The target is Gar1, an H/ACA RNA-protein complex protein from Thermoprotei: MRRLGKVIRAKGRKIIVKATFAPRINQIVYGYDLNPIGRIADVFGPVNSPYVSVLLNVNVNGTKYLGRYLFIKPGFRHRR

The starting binder is a nanobody, numbered sequentially along its chain: EVQLVESGGGLVQPGGSLRLSCAASGYTVSTSANGWYRQAPGKGREFVAAIFSDGEENYADSVKGRFTISRDNSKNTVYLQMNSLRAEDTAVYYCAALPDYSDEFRYWGQGTQVTVSS

In silico complex, binder last:
Amino acid sequence: MRRLGKVIRAKGRKIIVKATFAPRINQIVYGYDLNPIGRIADVFGPVNSPYVSVLLNVNVNGTKYLGRYLFIKPGFRHRR
Amino acid sequence: EVQLVESGGGLVQPGGSLRLSCAASGYTVSTSANGWYRQAPGKGREFVAAIFSDGEENYADSVKGRFTISRDNSKNTVYLQMNSLRAEDTAVYYCAALPDYSDEFRYWGQGTQVTVSS
């Protein structure tokens, strides 16, 4: 699991993460509680510390994640 | 195959302590996210604590300051130290794993019973 960054805003079915790198669109996002909570919807702002919007899964309460780190799996890597 | 075996549960008095262990096989604890959930009778499964590969620890508000998650990478084992136990901590505790290379989102152990009663 790679740490994406902290949730800085939650509104409706979207949350905003202040990230330390630019993730790929549609990557599954995991909460601090190990739940898959949504997918990367958009990446914007500074290249070295982007803002990342996450479209939440149905019935996920985005305010639960405010101020918490979110995580993604690292990019797929074939056999070593 | 991924296997998780919980141990260390039992009966304890309020204010007491227990240490739960989760022996993992089929994946590497140090490169994965691992955690603990619990389920009281008639209730849904509730998040307790998680530890991520980078060492980030997360706790449910109800256990903060009383429970500590840790791991021993050389033993491929995850621990939950539970202090100042209360009756409301009574539940079956499940180890959970989220390996990076697995197709499944989460793996679960079979659980270990913790009962806090006078």

The site combines strand residues of the target, including Arg3, Ile28, Tyr30 and Phe71, with loop residues Met1, Tyr32 to Pro36, Lys73 and Pro74. The binder's CDR2 lies against Met1, Arg3, Tyr32, Leu34 and Phe71, its framework meets Tyr32 and Asp33, and its CDR3 spreads from Ile28 and Pro36 to Pro74.

All structures and binding effects here are computed, not measured. Each step mutates the reference, the best design so far, and is compared with it. Mutated positions always belong to the binder.

## Step 1: position 34

With asparagine 34 to phenylalanine, predicted binding is weakened relative to the reference. In CDR1, Asn34 only grazes the target's Leu34. A ring might seem a better partner for leucine, but the variant cannot be placed reliably on the target, so the cause is unclear. The starting design remains the reference.

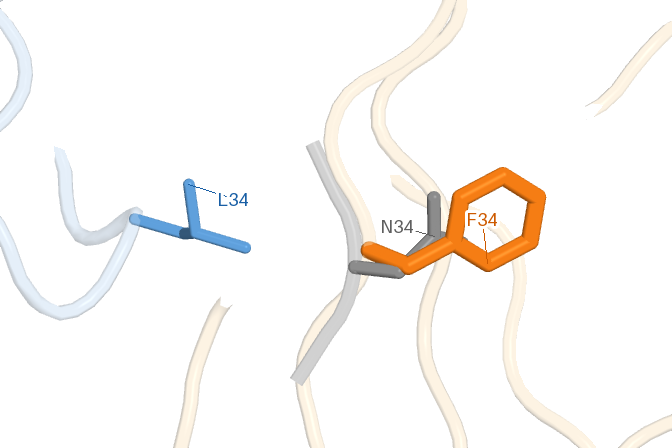
Asparagine 34 to phenylalanine beside the target's Leu34, with the old side chain gray, the new one orange and target residues blue. Each close-up shows one of several predicted models, with close polar atoms joined by dashes; the discussion ignores those that don't recur across predictions.

## Step 2: position 102

The serine 102 to glycine mutation greatly boosts predicted affinity. Ser102, in CDR3, makes a backbone hydrogen bond to the target's Lys73, whereas Gly102 merely brushes His78. Elsewhere, the binder's Thr31, Asn58 and Glu104 gain hydrogen bonds involving the target's Met1, Tyr32 and Tyr30, respectively, while Arg106 loses its bond to Asn35. Glycine allows backbone angles that other residues resist, which may let the loop and the wider interface resettle. This variant becomes the reference.

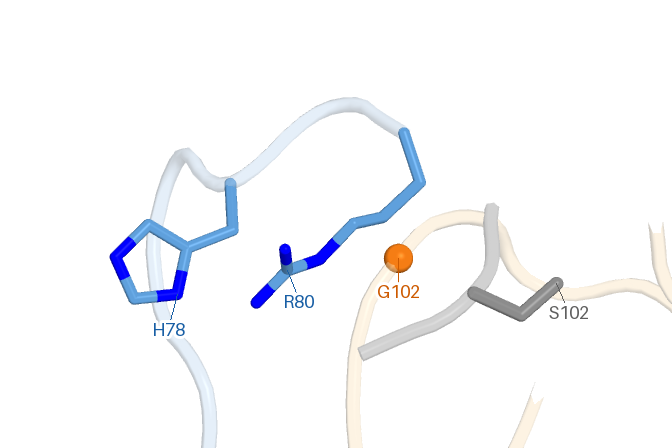
Serine 102 to glycine near the target's His78 and Arg80, with the old binder laid onto the new pose.

## Step 3: positions 52 and 106

Carrying phenylalanine 52 to tryptophan and arginine 106 to glutamate, the binder is predicted to be far weaker than the reference. Trp52, in CDR2, keeps the old ring's contacts with the target's Tyr32, Leu34 and Phe71 and adds Met1. In CDR3, Arg106 rests against Leu34 and Pro36, but the shorter, oppositely charged Glu106 hardly reaches them. Either that loss or the larger ring could be responsible. Neither mutation is kept.

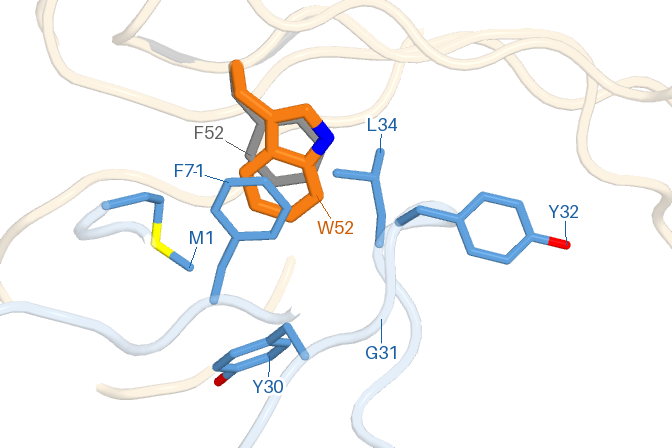
Phenylalanine 52 to tryptophan among the target's Met1, Tyr32, Leu34 and Phe71.

## Step 4: position 96

The alanine 96 to phenylalanine variant is modelled to engage the target far less strongly than the reference. At the base of CDR3, Phe96 turns a faint contact with the target's Leu34 into real packing. However, the binder's Thr31 and Ala33 lose Met1, and Phe52 loses Tyr32. The ring may gain its own contact by displacing its neighbours, and it is dropped.

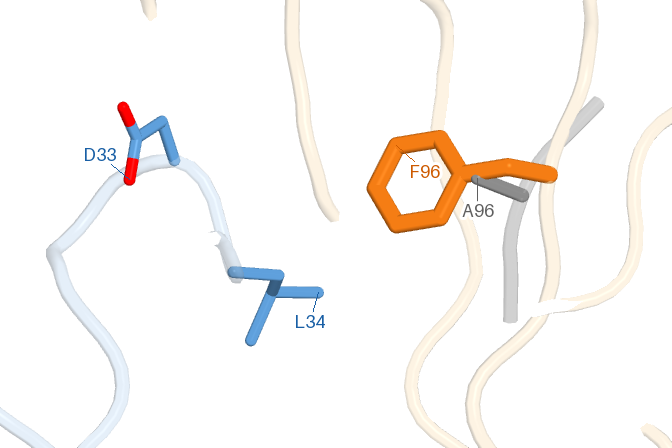
Alanine 96 to phenylalanine beside the target's Asp33 and Leu34.

## Step 5: position 104

After glutamate 104 to aspartate, the binder is expected to bind about as strongly as the reference. Both CDR3 residues lie against the target's Ile28 and hydrogen-bond to Tyr30 through their backbone, but the shorter aspartate loses the salt bridge to Arg39. That bridge therefore seems dispensable, as exposed charge pairs often are. Glu104 stays.

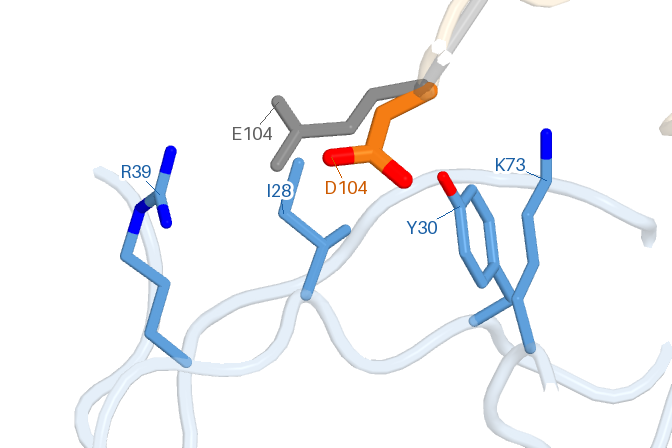
Glutamate 104 to aspartate with the target's Ile28, Tyr30, Arg39 and Lys73.

## Step 6: position 50

For alanine 50 to asparagine, the prediction is weaker binding than the reference. Ala50, in CDR2, sits against the target's Leu34. Asn50 trades this for a hydrogen bond to the Tyr32 backbone, and the binder's Phe52 loses its contact with Tyr32. A small nonpolar group probably suits this greasy spot better than an amide, which must shed water to enter. Ala50 is retained.

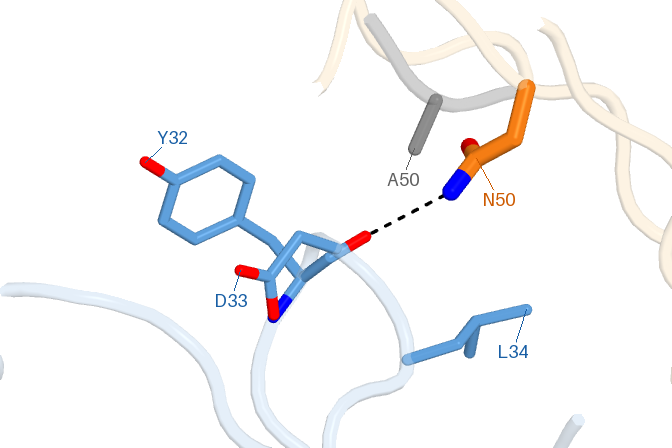
Alanine 50 to asparagine next to the target's Tyr32, Asp33 and Leu34.

## Step 7: position 52

The phenylalanine 52 to histidine mutation compromises predicted affinity. His52 still meets the target's Tyr32 and Phe71 and adds a hydrogen bond to the Tyr32 backbone, but it gives up Leu34, and the binder's Asn58 loses its own bond to that backbone. The smaller, more polar ring likely covers this hydrophobic cluster less well. Phe52 stays.

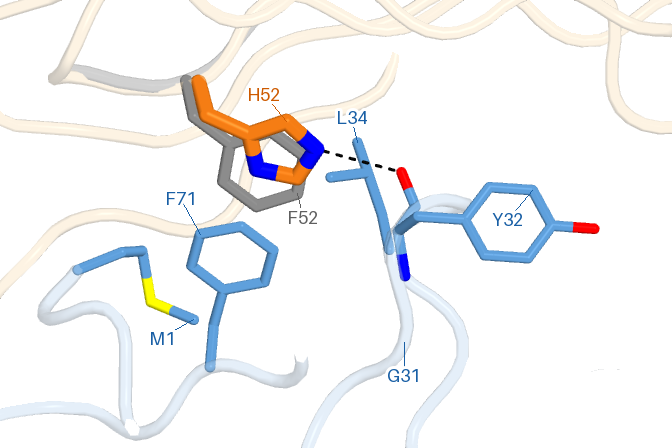
Phenylalanine 52 to histidine among the target's Met1, Tyr32, Leu34 and Phe71.

## Step 8: positions 34 and 58

With asparagine 34 to methionine and asparagine 58 to arginine, the binder is probably far weaker than the reference. Asn58, in CDR2, lies against the target's Tyr32 and hydrogen-bonds to its backbone and to Arg68. The variant has no dependable pose. Arginine would bring positive charge near the target's Arg3 and Arg68, but its effect cannot be separated from that of Met34. Both are discarded.

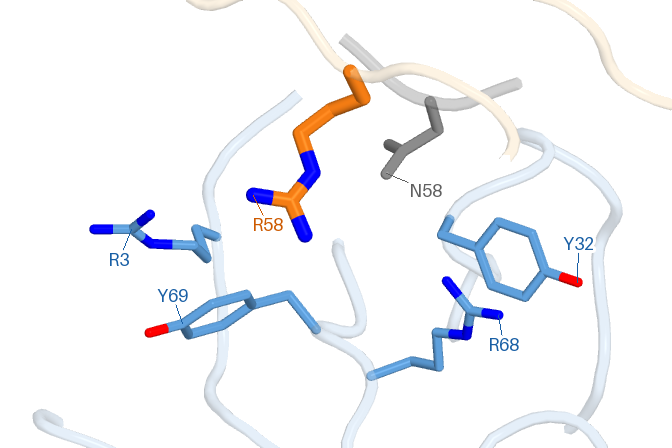
Asparagine 58 to arginine with the target's Arg3, Tyr32, Arg68 and Tyr69.

## Step 9: position 31

The threonine 31 to tyrosine variant is predicted to hold the target less strongly than the reference. Thr31, in CDR1, pairs backbone to backbone with the target's Met1, while Tyr31 finds no consistent partner. Farther off, the binder's Arg106 leaves Leu34 and Pro36, so the large ring may shift the whole fit. It is not kept.

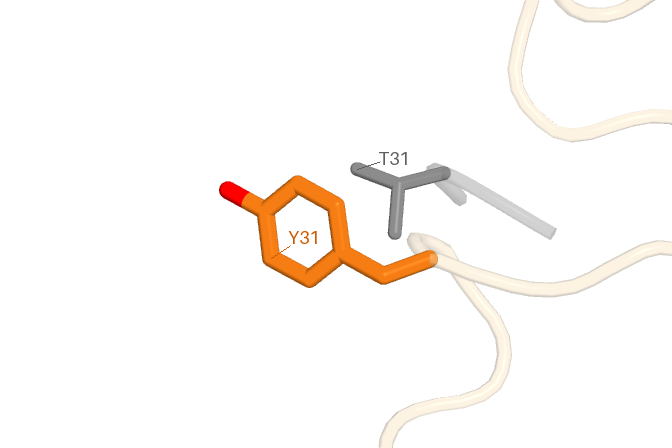
Threonine 31 to tyrosine, with no target residue close enough to be drawn.

## Step 10: position 32

Changing serine 32 to threonine gives a binder computed to bind more weakly than the reference. Ser32 only skims the target's Met1, and Thr32 makes no lasting contact. The binder's Thr31 and Ala33 also lose Met1, and Asp54 loses its salt bridge to Arg3. Even one added methyl group may unsettle CDR1 here. Ser32 remains.

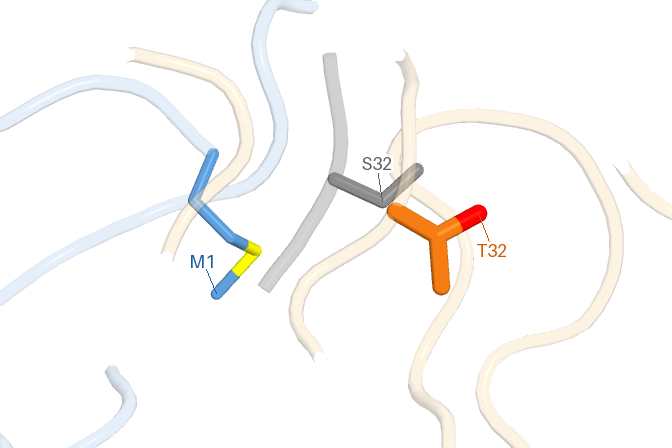
Serine 32 to threonine near the target's Met1.

## Step 11: positions 33 and 106

With alanine 33 to isoleucine and arginine 106 to valine, predicted binding is greatly weakened relative to the reference. Ala33 touches the target's Met1, and Arg106 covers Leu34 and Pro36. The variant's placement is too uncertain to read new contacts from. Crowding at 33 and lost reach at 106 are both plausible, and neither mutation is carried forward.

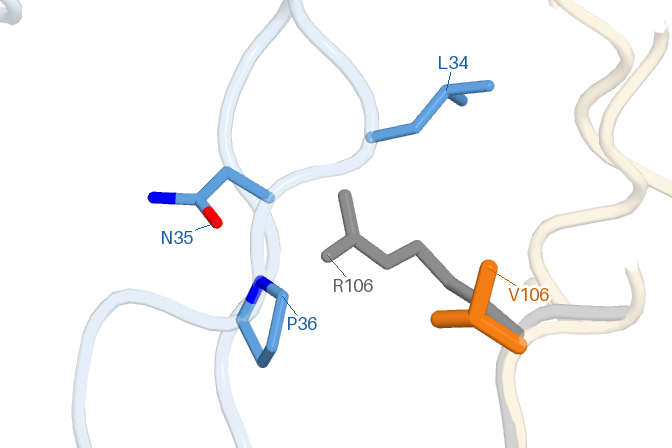
Arginine 106 to valine near the target's Leu34, Asn35 and Pro36, with the variant laid onto the earlier design's pose.

## Step 12: positions 53 and 58

Together, serine 53 to aspartate and asparagine 58 to tyrosine boost predicted affinity. Asp53 preserves serine's hydrogen bond to the target's Met1 backbone. Tyr58 gives up asparagine's hydrogen bonds but bonds to Arg3 and lies against Phe71 as well as Tyr32, while the binder's Glu56 loses its salt bridge to Arg3. Wider aromatic packing could help, as could negative charge near Arg3, so the credit belongs to the pair. This variant becomes the reference.

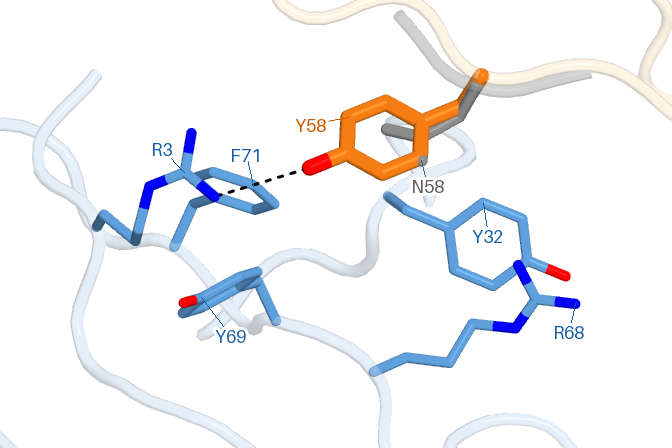
Asparagine 58 to tyrosine with the target's Arg3, Tyr32, Arg68 and Phe71.

## Step 13: position 58

Carrying tyrosine 58 to tryptophan, the binder is expected to be much weaker than the reference. Tyr58 offers a ring to the target's Tyr32 and Phe71 and a hydroxyl to Arg3. Tryptophan is bulkier and lacks that hydroxyl. Either difference may matter, although the variant yields no trustworthy pose to show which. Tyr58 stays.

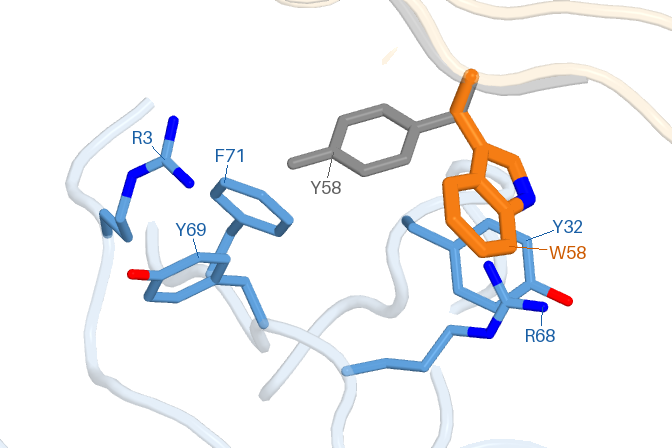
Tyrosine 58 to tryptophan near the target's Arg3, Tyr32 and Phe71, with the variant laid onto the earlier design's pose.

## Step 14: position 35

The glycine 35 to glutamate variant is modelled to engage the target far less strongly than the reference. Gly35, at the end of CDR1, lightly touches the target's Leu34. The variant cannot be positioned with confidence, but glutamate would plausibly force bulk and charge against that leucine, close to the like-charged Asp33. Gly35 is retained.

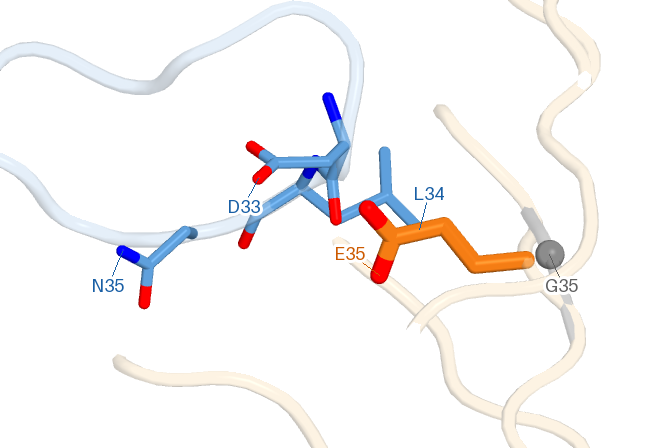
Glycine 35 to glutamate near the target's Asp33, Leu34 and Asn35, with the variant laid onto the earlier design's pose.

## Step 15: position 31

After threonine 31 to isoleucine, the binder is predicted to bind about as well as the reference. Thr31 has lacked its backbone bond to the target's Met1 since step 12, and both residues make only glancing contact there. The position seems to tolerate another branched side chain, though it did not tolerate tyrosine earlier. The reference is unchanged.

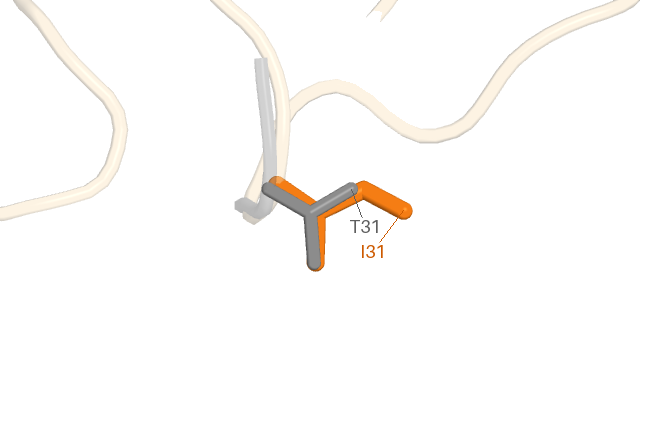
Threonine 31 to isoleucine, with no target residue near enough to be shown.

## Step 16: positions 96 and 99

For alanine 96 to glutamine with proline 99 to tryptophan, the prediction is far weaker binding than the reference. Gln96 presses against the target's Leu34, as phenylalanine did. Trp99 loses proline's backbone hydrogen bond to Lys73, and the binder's Leu98 and Asp103 lose Lys73 too, despite a new salt bridge to it from Asp100. Crowding at 96 or loss of proline's rigidity may distort CDR3. Neither mutation is kept.

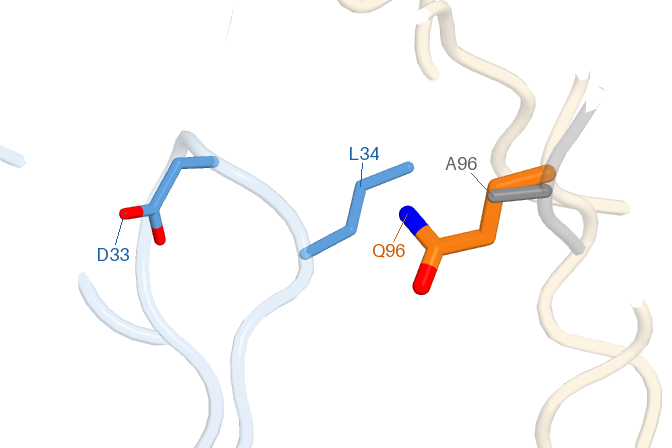
Alanine 96 to glutamine beside the target's Asp33 and Leu34.

## Step 17: positions 104 and 106

Combining glutamate 104 to phenylalanine with arginine 106 to valine compromises predicted affinity. Phe104 retains the target's Ile28 and Tyr30 but loses Phe76 and the Arg39 salt bridge. Val106 scarcely reaches Leu34, where arginine both packs and hydrogen-bonds to the backbone. Since the bridge seemed dispensable in step 5, suspicion leans toward position 106, without proof. Both are dropped.

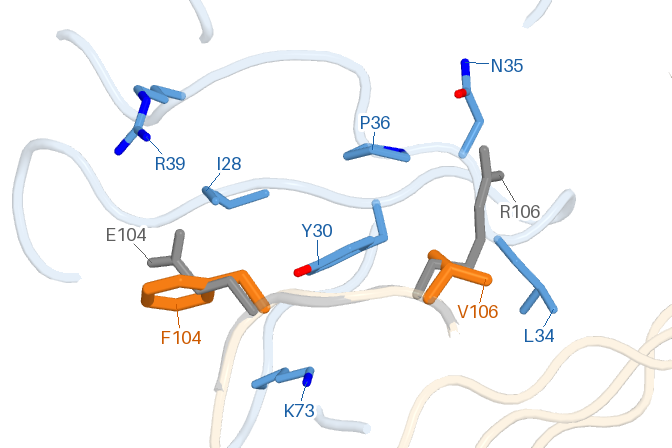
Glutamate 104 to phenylalanine and arginine 106 to valine with the target's Ile28, Tyr30, Leu34, Pro36 and Arg39.

## Step 18: position 100

With aspartate 100 to alanine, the binder is predicted to be stronger than the reference. Both CDR3 residues rest against the target's Pro74, and the binder's Tyr101 now joins that contact. A like-charge approach between the binder's Lys64 and the target's Arg68 also disappears. Alanine may suit the nonpolar proline ring better than a carboxylate with no partner. This variant becomes the reference.

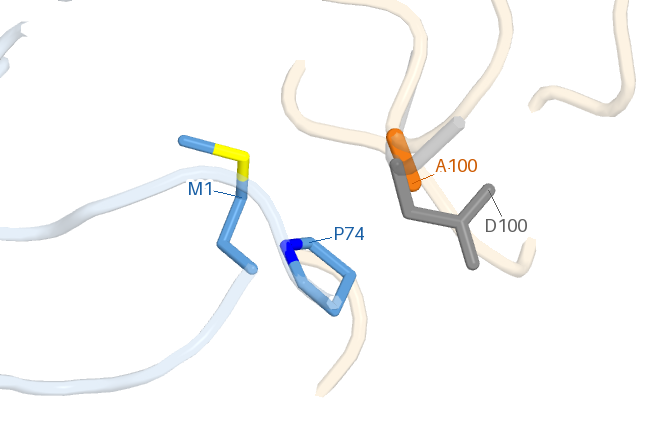
Aspartate 100 to alanine with the target's Met1 and Pro74.

## The resulting design

The best design overall is: EVQLVESGGGLVQPGGSLRLSCAASGYTVSTSANGWYRQAPGKGREFVAAIFDDGEEYYADSVKGRFTISRDNSKNTVYLQMNSLRAEDTAVYYCAALPAYGDEFRYWGQGTQVTVSS

It carries serine 53 to aspartate, asparagine 58 to tyrosine, aspartate 100 to alanine and serine 102 to glycine. It is predicted to bind far better than the start, with a confidently modelled interface.

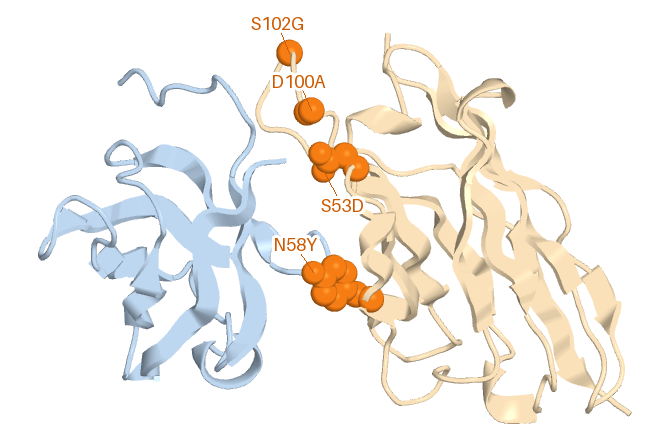
The whole final complex, with the target pale blue, the binder pale orange and side chains that differ from the start as orange spheres.

## What the target wants

The predictions favor nonpolar cover for the target's Met1, Tyr32, Leu34 and Phe71, supplied by the binder's Phe47, Ala50, Phe52, Tyr58 and Leu98. Single aromatic rings suit positions 52 and 58, with Asp53 bonding to the Met1 backbone and Asp54 pairing with Arg3 alongside them.

In CDR3, they favor glycine at 102, a small uncharged residue at 100 against the target's Pro74, and a loop shaped to make backbone hydrogen bonds to Lys73 and Tyr30. Position 104 accepts either acidic residue. The long Arg106 appears worth keeping against Leu34 and Pro36, although it is never mutated alone.

They disfavor added bulk at binder positions 32, 34, 35 and 96, tyrosine at 31, tryptophan at 58, and polar replacements at 50 and 52. Around the target's Leu34 especially, a residue with little contact is not necessarily a gap to fill: the predictions favor keeping the small side chains there small.